# Reviewing a nanobody against the helical face of TnpV

## The starting design and how it sits

The target is TnpV, a protein from Bacillota; the sequence shown may be one domain of it. The binder is a nanobody of 114 residues, numbered sequentially along the chain shown.

Target: MRLNRYGKLAKRYLEEYKPFKFSRLVMDGSIMDYLLDFENHLKGYANLVEIELKEKYPAPADKDSFIEQVRYLNMIQEMVDEFVMEEVKLV

Starting design: QVQLQESGGGLVQAGGSLRLSCAASGSSIENAIAGWYRQAPGKQREFVAISRGDETNYAGSVKGRFTISRDNAKNTVYLQMNSLEPEDTAVYYCNVLRGAVRYWGQGTQVTVSA

Structures and binding outcomes alike are computed here, not measured, so experiments might tell a different story.

The nanobody sits mostly on target helices. In CDR1, Ile33 packs against the target's Leu48 and Val49. In CDR2, Ile50 lies on His41 and Tyr45, Arg52 forms a salt bridge with the target's Glu55, and Asn57 hydrogen-bonds to Asn40. In CDR3, Leu97 meets Val49 and Phe83, the backbone of Gly99 hydrogen-bonds to Glu52 and Lys56, and Arg102 pairs with Glu87. Framework residues add support: Tyr37 at Glu87 and Leu90, Gln44 at Lys18, Phe47 at His41, and the backbone of Gly60 at Asp37. This design is the first template.

## The charged stretch of CDR3

The first mutant carries Arg98Asp, in CDR3. Its predicted affinity is about the same, and the template stays. Arg98 makes only marginal contact with the target's Glu52, so there is little to lose. Asp98 places a negative charge near that glutamate, which is normally unfavorable, while the binder's Trp104 gains packing on Leu90.

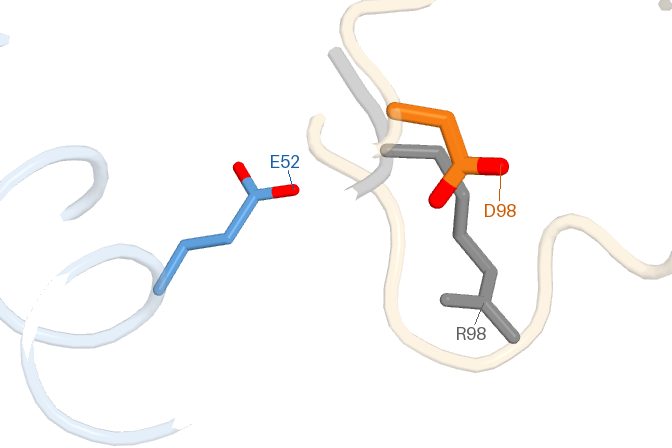
Close-up of Arg98Asp beside the target's Glu52, with the old side chain gray, the new one orange and the target blue. Throughout, dashed lines are the polar contacts of just the one model drawn; the discussion ignores those that don't recur across predictions.

Next comes Arg102Pro, near the end of CDR3. The modelled interaction gets weaker, so the template is kept. Arg102 forms a salt bridge with the target's Glu87; proline has no charge to replace it, which probably contributes to the loss. The mutant's pose is uncertain, so its new contacts cannot be read.

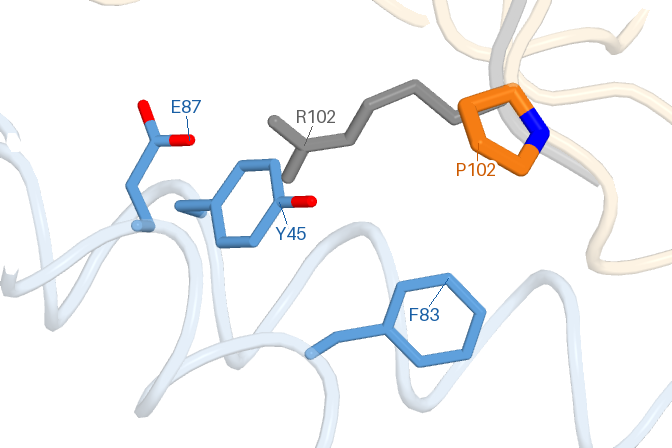
Close-up of Arg102Pro with the target's Tyr45, Phe83 and Glu87.

## CDR2 and its partners in CDR1 and CDR3

Asn57Tyr/Arg102Lys joins a replacement in CDR2 to one in CDR3. Predicted affinity is much higher, and this mutant becomes the template. Asn57 had hydrogen-bonded to the target's Asn40; Tyr57 packs on Gly44 and Leu48 and hydrogen-bonds to Asn47. Lys102 gives up the salt bridge with Glu87 and packs on Phe83. The binder's Glu55 also gains a hydrogen bond to Asn47. Tyrosine's larger aromatic surface may help, but the pair cannot be split into separate contributions.

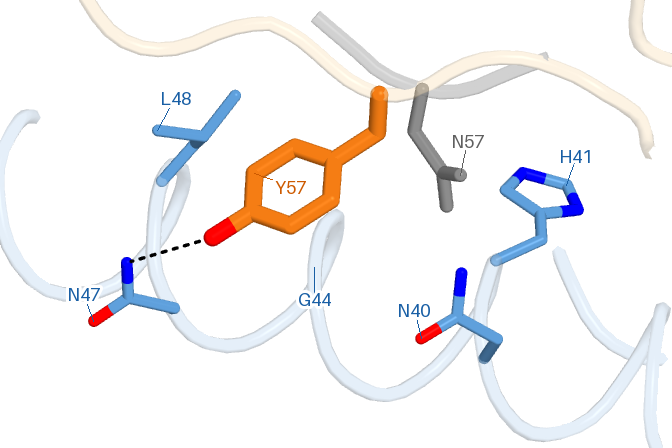
Close-up of Asn57Tyr with the target's Asn40, Gly44, Asn47 and Leu48.

With Ser51Met/Arg52Pro, both in CDR2, the modelled interaction becomes far weaker; the template does not move. Ser51 only grazes the target's Leu48, but Arg52 packs on Leu48 and Ile51 and forms a salt bridge with the target's Glu55. Proline cannot supply that positive charge, a likely part of the problem. Neither new side chain has a dependable placement.

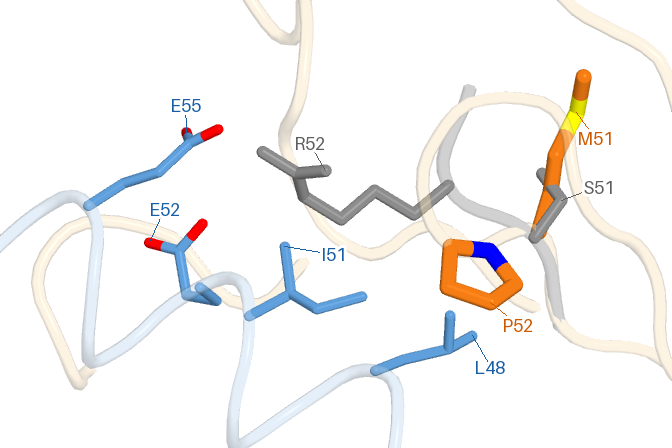
Ser51Met/Arg52Pro laid onto the earlier design's pose, with the target's Leu48, Ile51, Glu52 and Glu55.

Asn31Glu/Tyr57Lys changes CDR1 and CDR2 together. Predicted affinity is much lower, and the template remains. Asn31 sits at the edge of the target's Glu52 and Glu55, where another negative charge would be expected to repel. Lysine at 57 replaces an aromatic side chain that packs on Gly44 and Leu48 and bonds to Asn47. With no reliable pose, the share of each replacement stays open.

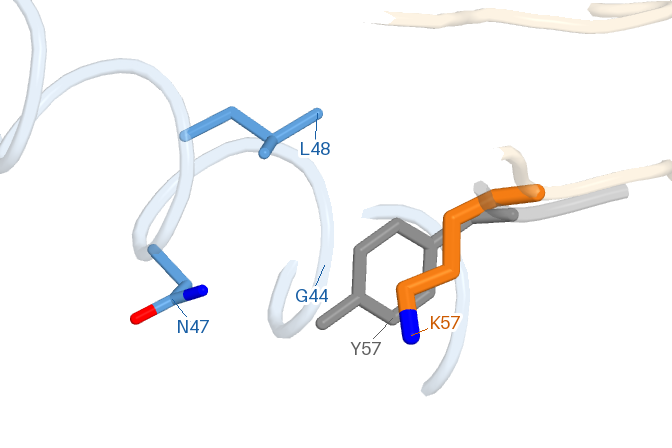
Close-up of Tyr57Lys with the target's Gly44, Asn47 and Leu48.

Glu55Ile/Gly99Asp pairs a CDR2 position with one in CDR3. The modelled interaction gets stronger, and both replacements enter the template. Ile55 keeps the packing on the target's Leu48 but loses the binder's hydrogen bond to Asn47. Asp99 retains a backbone hydrogen bond to Glu52 and packs on Lys56, and neighboring Ala100 now packs there too. Asp99 lies uncomfortably near Glu52, yet its opposite charge to Lys56 may compensate. Which replacement matters more is unknown.

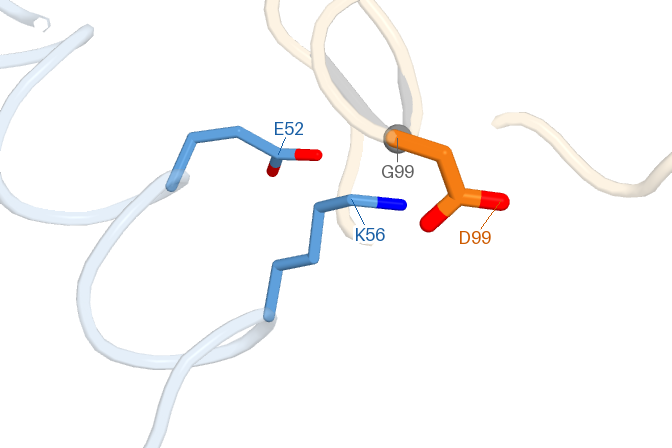
Close-up of Gly99Asp with the target's Glu52 and Lys56.

For Ser51Gly/Tyr57Met, again within CDR2, predicted affinity falls a long way and the template holds. Gly51 touches Leu48 as marginally as Ser51 did. Met57 packs on Asn40 and Gly44 but loses Leu48 and the hydrogen bond to Asn47, which methionine is poorly suited to replace. Elsewhere, Arg52 no longer packs on Ile51, although Leu97 gains Val49 and Lys102 pairs with Glu87. Those gains do not rescue the prediction.

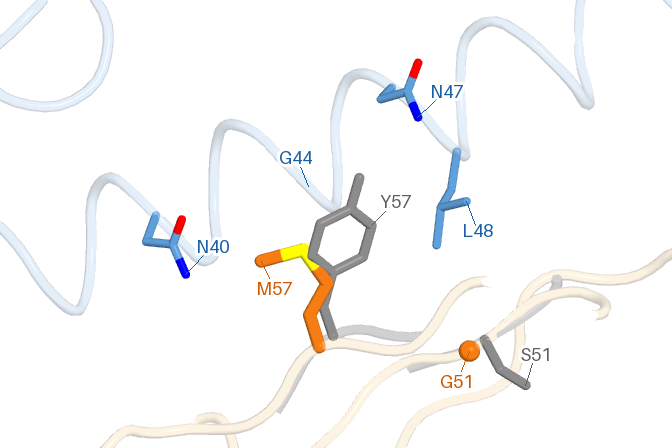
Close-up of Ser51Gly/Tyr57Met with the target's Asn40, Gly44, Asn47 and Leu48.

## The CDR3 tip against Glu52 and Lys56

Ala100Asn is a single replacement in CDR3. It leaves the modelled interaction far weaker, and the template is unchanged. Ala100 packs on the target's Lys56; Asn100 packs on Phe83 instead. Around it, Lys102 leaves Phe83 for a salt bridge with Glu87, and Asp99 loses its backbone hydrogen bond to Glu52. Arg52 gains packing on Glu52. The larger, polar asparagine probably disturbs a spot that suits small alanine.

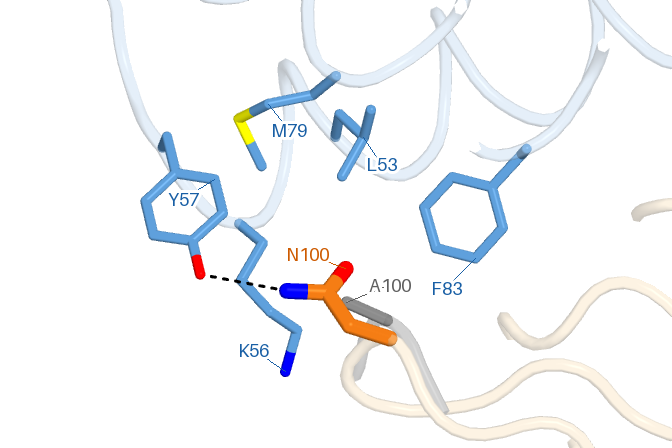
Close-up of Ala100Asn with target residues including Lys56 and Phe83.

Ile50Gly/Asp99Tyr spans CDR2 and CDR3. Predicted affinity drops sharply, so the template stays in place. Ile50 packs on the target's Tyr45 and Leu48, and glycine has no side chain to do so. Tyr99 also removes the negative charge beside Lys56. Either change could hurt, but the pose is too uncertain to apportion the loss.

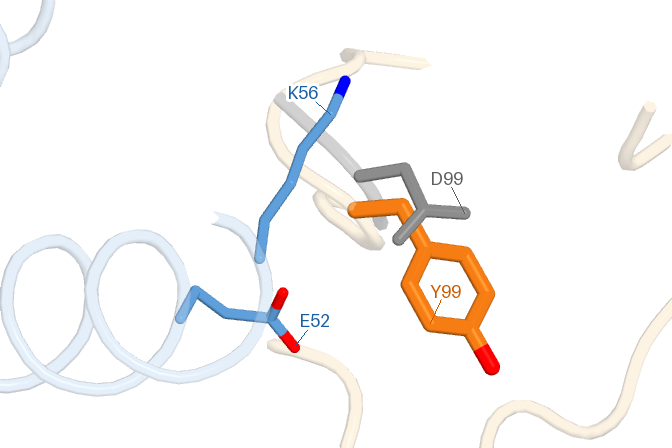
Close-up of Asp99Tyr with the target's Glu52 and Lys56.

## CDR1 and CDR2 around Leu48

Asn31Lys/Tyr57Asn again links CDR1 with CDR2. The modelled interaction is nearly unchanged, and the template is retained. Lys31 remains at the margin of Glu52 and Glu55. Asn57 gives up Tyr57's packing on Gly44 and Leu48 and its bond to Asn47, but hydrogen-bonds to both the side chain and backbone of Asn40. Those polar contacts may offset the lost packing, though a contribution from Lys31 cannot be excluded.

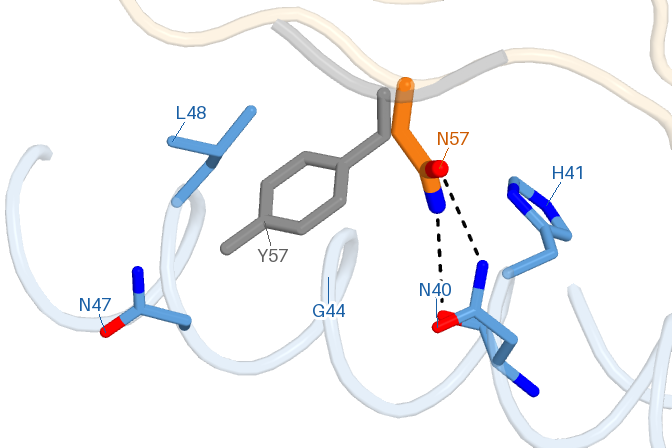
Close-up of Tyr57Asn with the target's Asn40, Gly44, Asn47 and Leu48.

In Ala32Val/Tyr57Lys, the CDR1 replacement barely alters contact with the target's Glu52. Predicted affinity is nonetheless much lower, and the template does not change. Lys57 still packs on Gly44 but loses Leu48 and Asn47, while Lys102 exchanges Phe83 for a salt bridge with Glu87. Lysine's charge is probably a poor substitute for tyrosine's aromatic surface, although Val32 may also play a part.

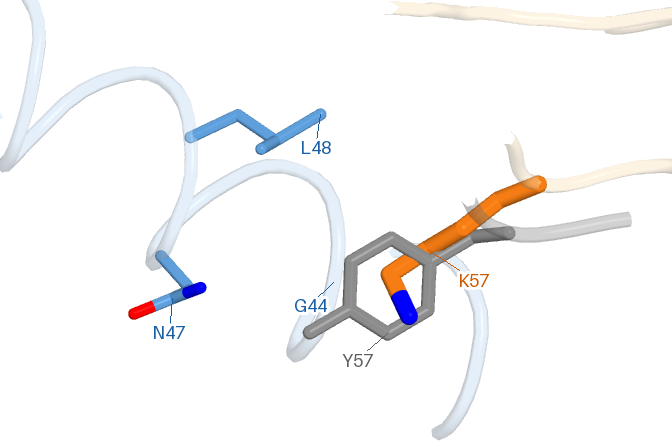
Close-up of Tyr57Lys with the target's Gly44, Asn47 and Leu48.

Arg52Phe/Tyr57Ser puts two replacements in CDR2. The result is a far weaker modelled interaction, and the template stands. Phe52 still packs on Leu48 and Ile51 but, being uncharged, cannot keep the salt bridge with the target's Glu55. Ser57 finds no steady contact, and Ala100 loses its packing on Lys56. The separate costs are not resolved.

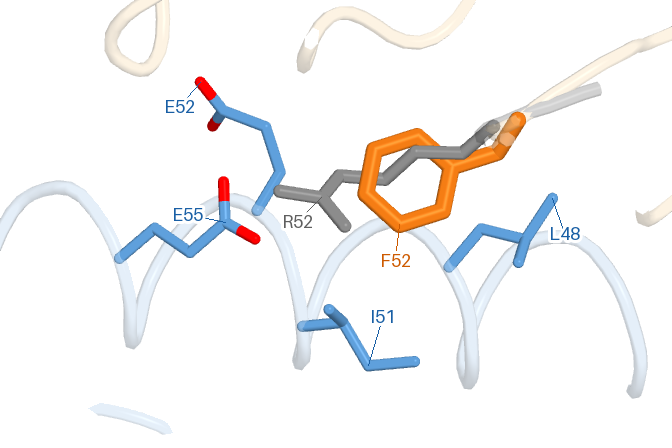
Close-up of Arg52Phe with the target's Leu48, Ile51, Glu52 and Glu55.

Ser51Arg tests one CDR2 position alone. Predicted affinity hardly moves, and the template is kept. Both serine and arginine only skim the target's Leu48, so even a large change in size and charge appears to matter little here.

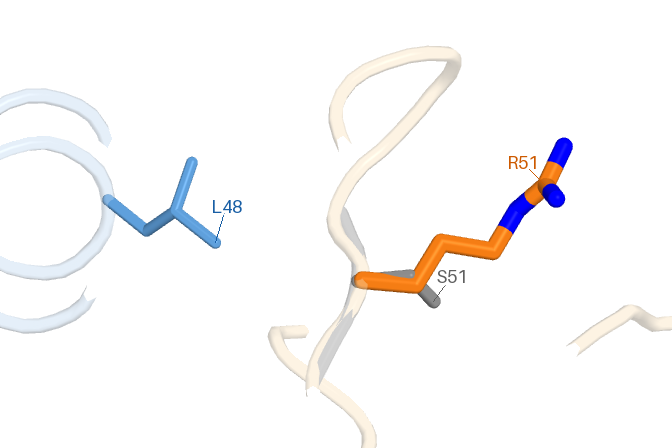
Close-up of Ser51Arg with the target's Leu48.

Ile33Met/Tyr57Lys combines CDR1 and CDR2. The modelled interaction weakens greatly, leaving the template as it was. Met33 keeps Ile33's packing on Leu48 and Val49 and adds Tyr45. Lys57, however, retains only Gly44, and the backbone of Gly60 loses its hydrogen bond to Asp37. Leu97 gains Val49 without offsetting the overall loss. The lost contacts at 57 may matter, but Met33 is not cleared of blame.

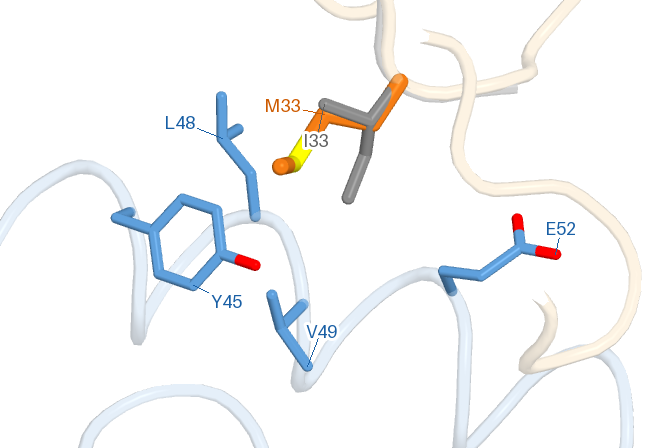
Close-up of Ile33Met with the target's Tyr45, Leu48, Val49 and Glu52.

Arg52Thr isolates the central CDR2 arginine. Predicted affinity is far lower, and the template remains. Threonine is shorter and uncharged, so it cannot reproduce the salt bridge with the target's Glu55; that is a probable reason for the drop. Its own placement is not trustworthy enough to describe.

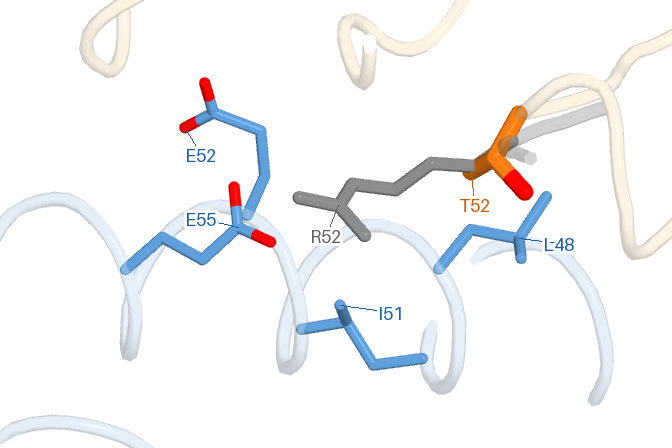
Close-up of Arg52Thr with the target's Leu48, Ile51, Glu52 and Glu55.

## The start of CDR3 at Tyr45 and Phe83

Leu97Ile is a single replacement between two hydrophobic side chains. The modelled interaction gets stronger, and Ile97 joins the template. Leu97 packs on the target's Phe83; Ile97 keeps that contact and adds Tyr45, while Ile33 gains packing on Glu52. The different branching of isoleucine may fit this aromatic patch better.

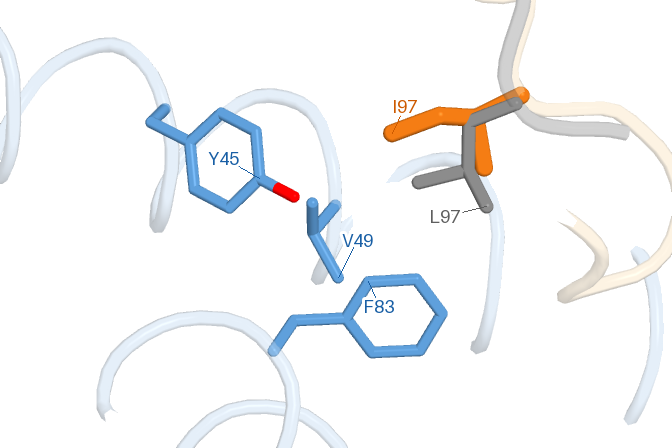
Close-up of Leu97Ile with the target's Tyr45, Val49 and Phe83.

## Back across CDR2 and CDR1

Arg52Gly/Tyr57Trp changes two CDR2 contacts. Predicted affinity is much lower, so the template stays. Trp57 packs on Gly44, Tyr45 and Leu48 but loses the hydrogen bond to Asn47. Gly52 retains only a trace of contact with Leu48 and no salt bridge. The extra aromatic surface evidently does not make up for the combined losses.

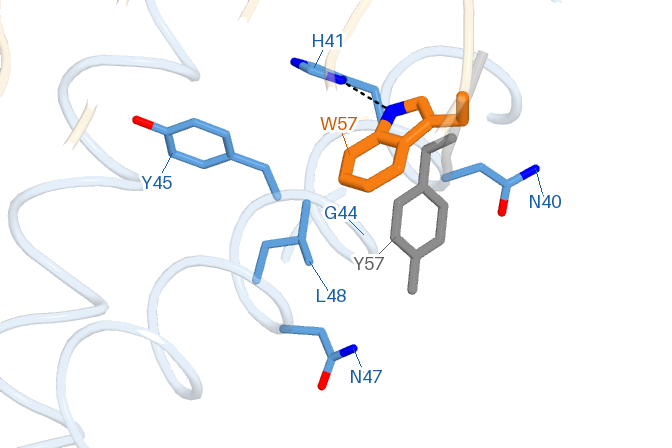
Close-up of Tyr57Trp with the target's Asn40, Gly44, Tyr45, Asn47 and Leu48.

Asn31Leu/Ser51Asn touches the edges of CDR1 and CDR2. Predicted affinity is essentially level, and the template is not replaced. Leu31 lies marginally against Glu52, and Asn51 marginally against Leu48. Such slight contacts, before and after, fit the small effect.

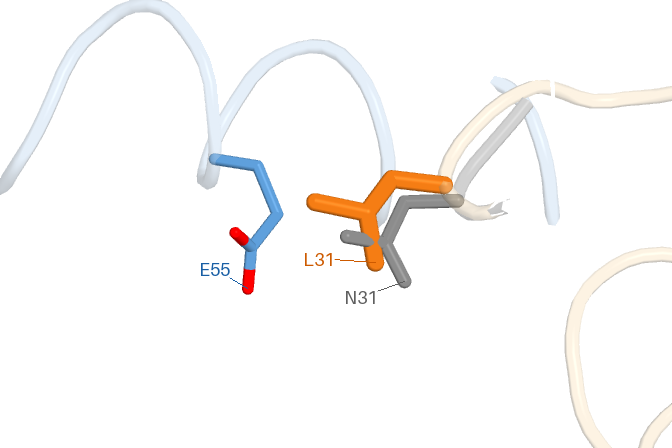
Close-up of Asn31Leu with the target's Glu55.

## The best design

The overall best is the template reached with Leu97Ile. It differs from the start by Asn57Tyr, Arg102Lys, Glu55Ile, Gly99Asp and Leu97Ile, and its predicted affinity is much higher.

Final design: QVQLQESGGGLVQAGGSLRLSCAASGSSIENAIAGWYRQAPGKQREFVAISRGDITYYAGSVKGRFTISRDNAKNTVYLQMNSLEPEDTAVYYCNVIRDAVKYWGQGTQVTVSA

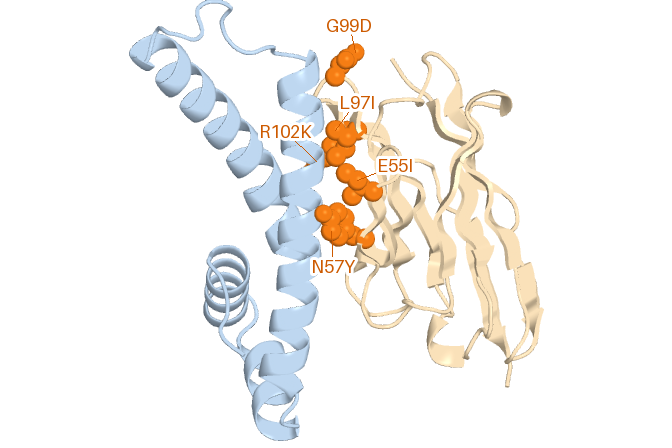
The whole final complex, with the target pale blue, the binder pale orange and the side chains that differ from the start shown as orange spheres.

## What this target wants from a binder

The predictions favor keeping Arg52: its positive charge pairs with the target's Glu55, and every replacement tried there is much worse, including threonine alone. Position 57 favors tyrosine, or possibly asparagine, with a hydrogen bond to Asn47 or Asn40. Lysine, methionine, serine and tryptophan all appear in much weaker mutants, but always with a second replacement.

In CDR3, position 97 favors isoleucine against Tyr45 and Phe83, and position 100 favors small alanine over asparagine. Lysine at 102 and aspartate at 99 belong to improved pairs, so their individual value is less certain; proline at 102 is best avoided. Isoleucine at 55 carries the same doubt. Keeping Ile50 against Tyr45 and Leu48 looks sensible, though glycine there was tried only alongside Asp99Tyr.

Positions 31 and 51 sit at the margin. Several changes there are tolerated, so they offer freedom more than a clear route to stronger predicted binding.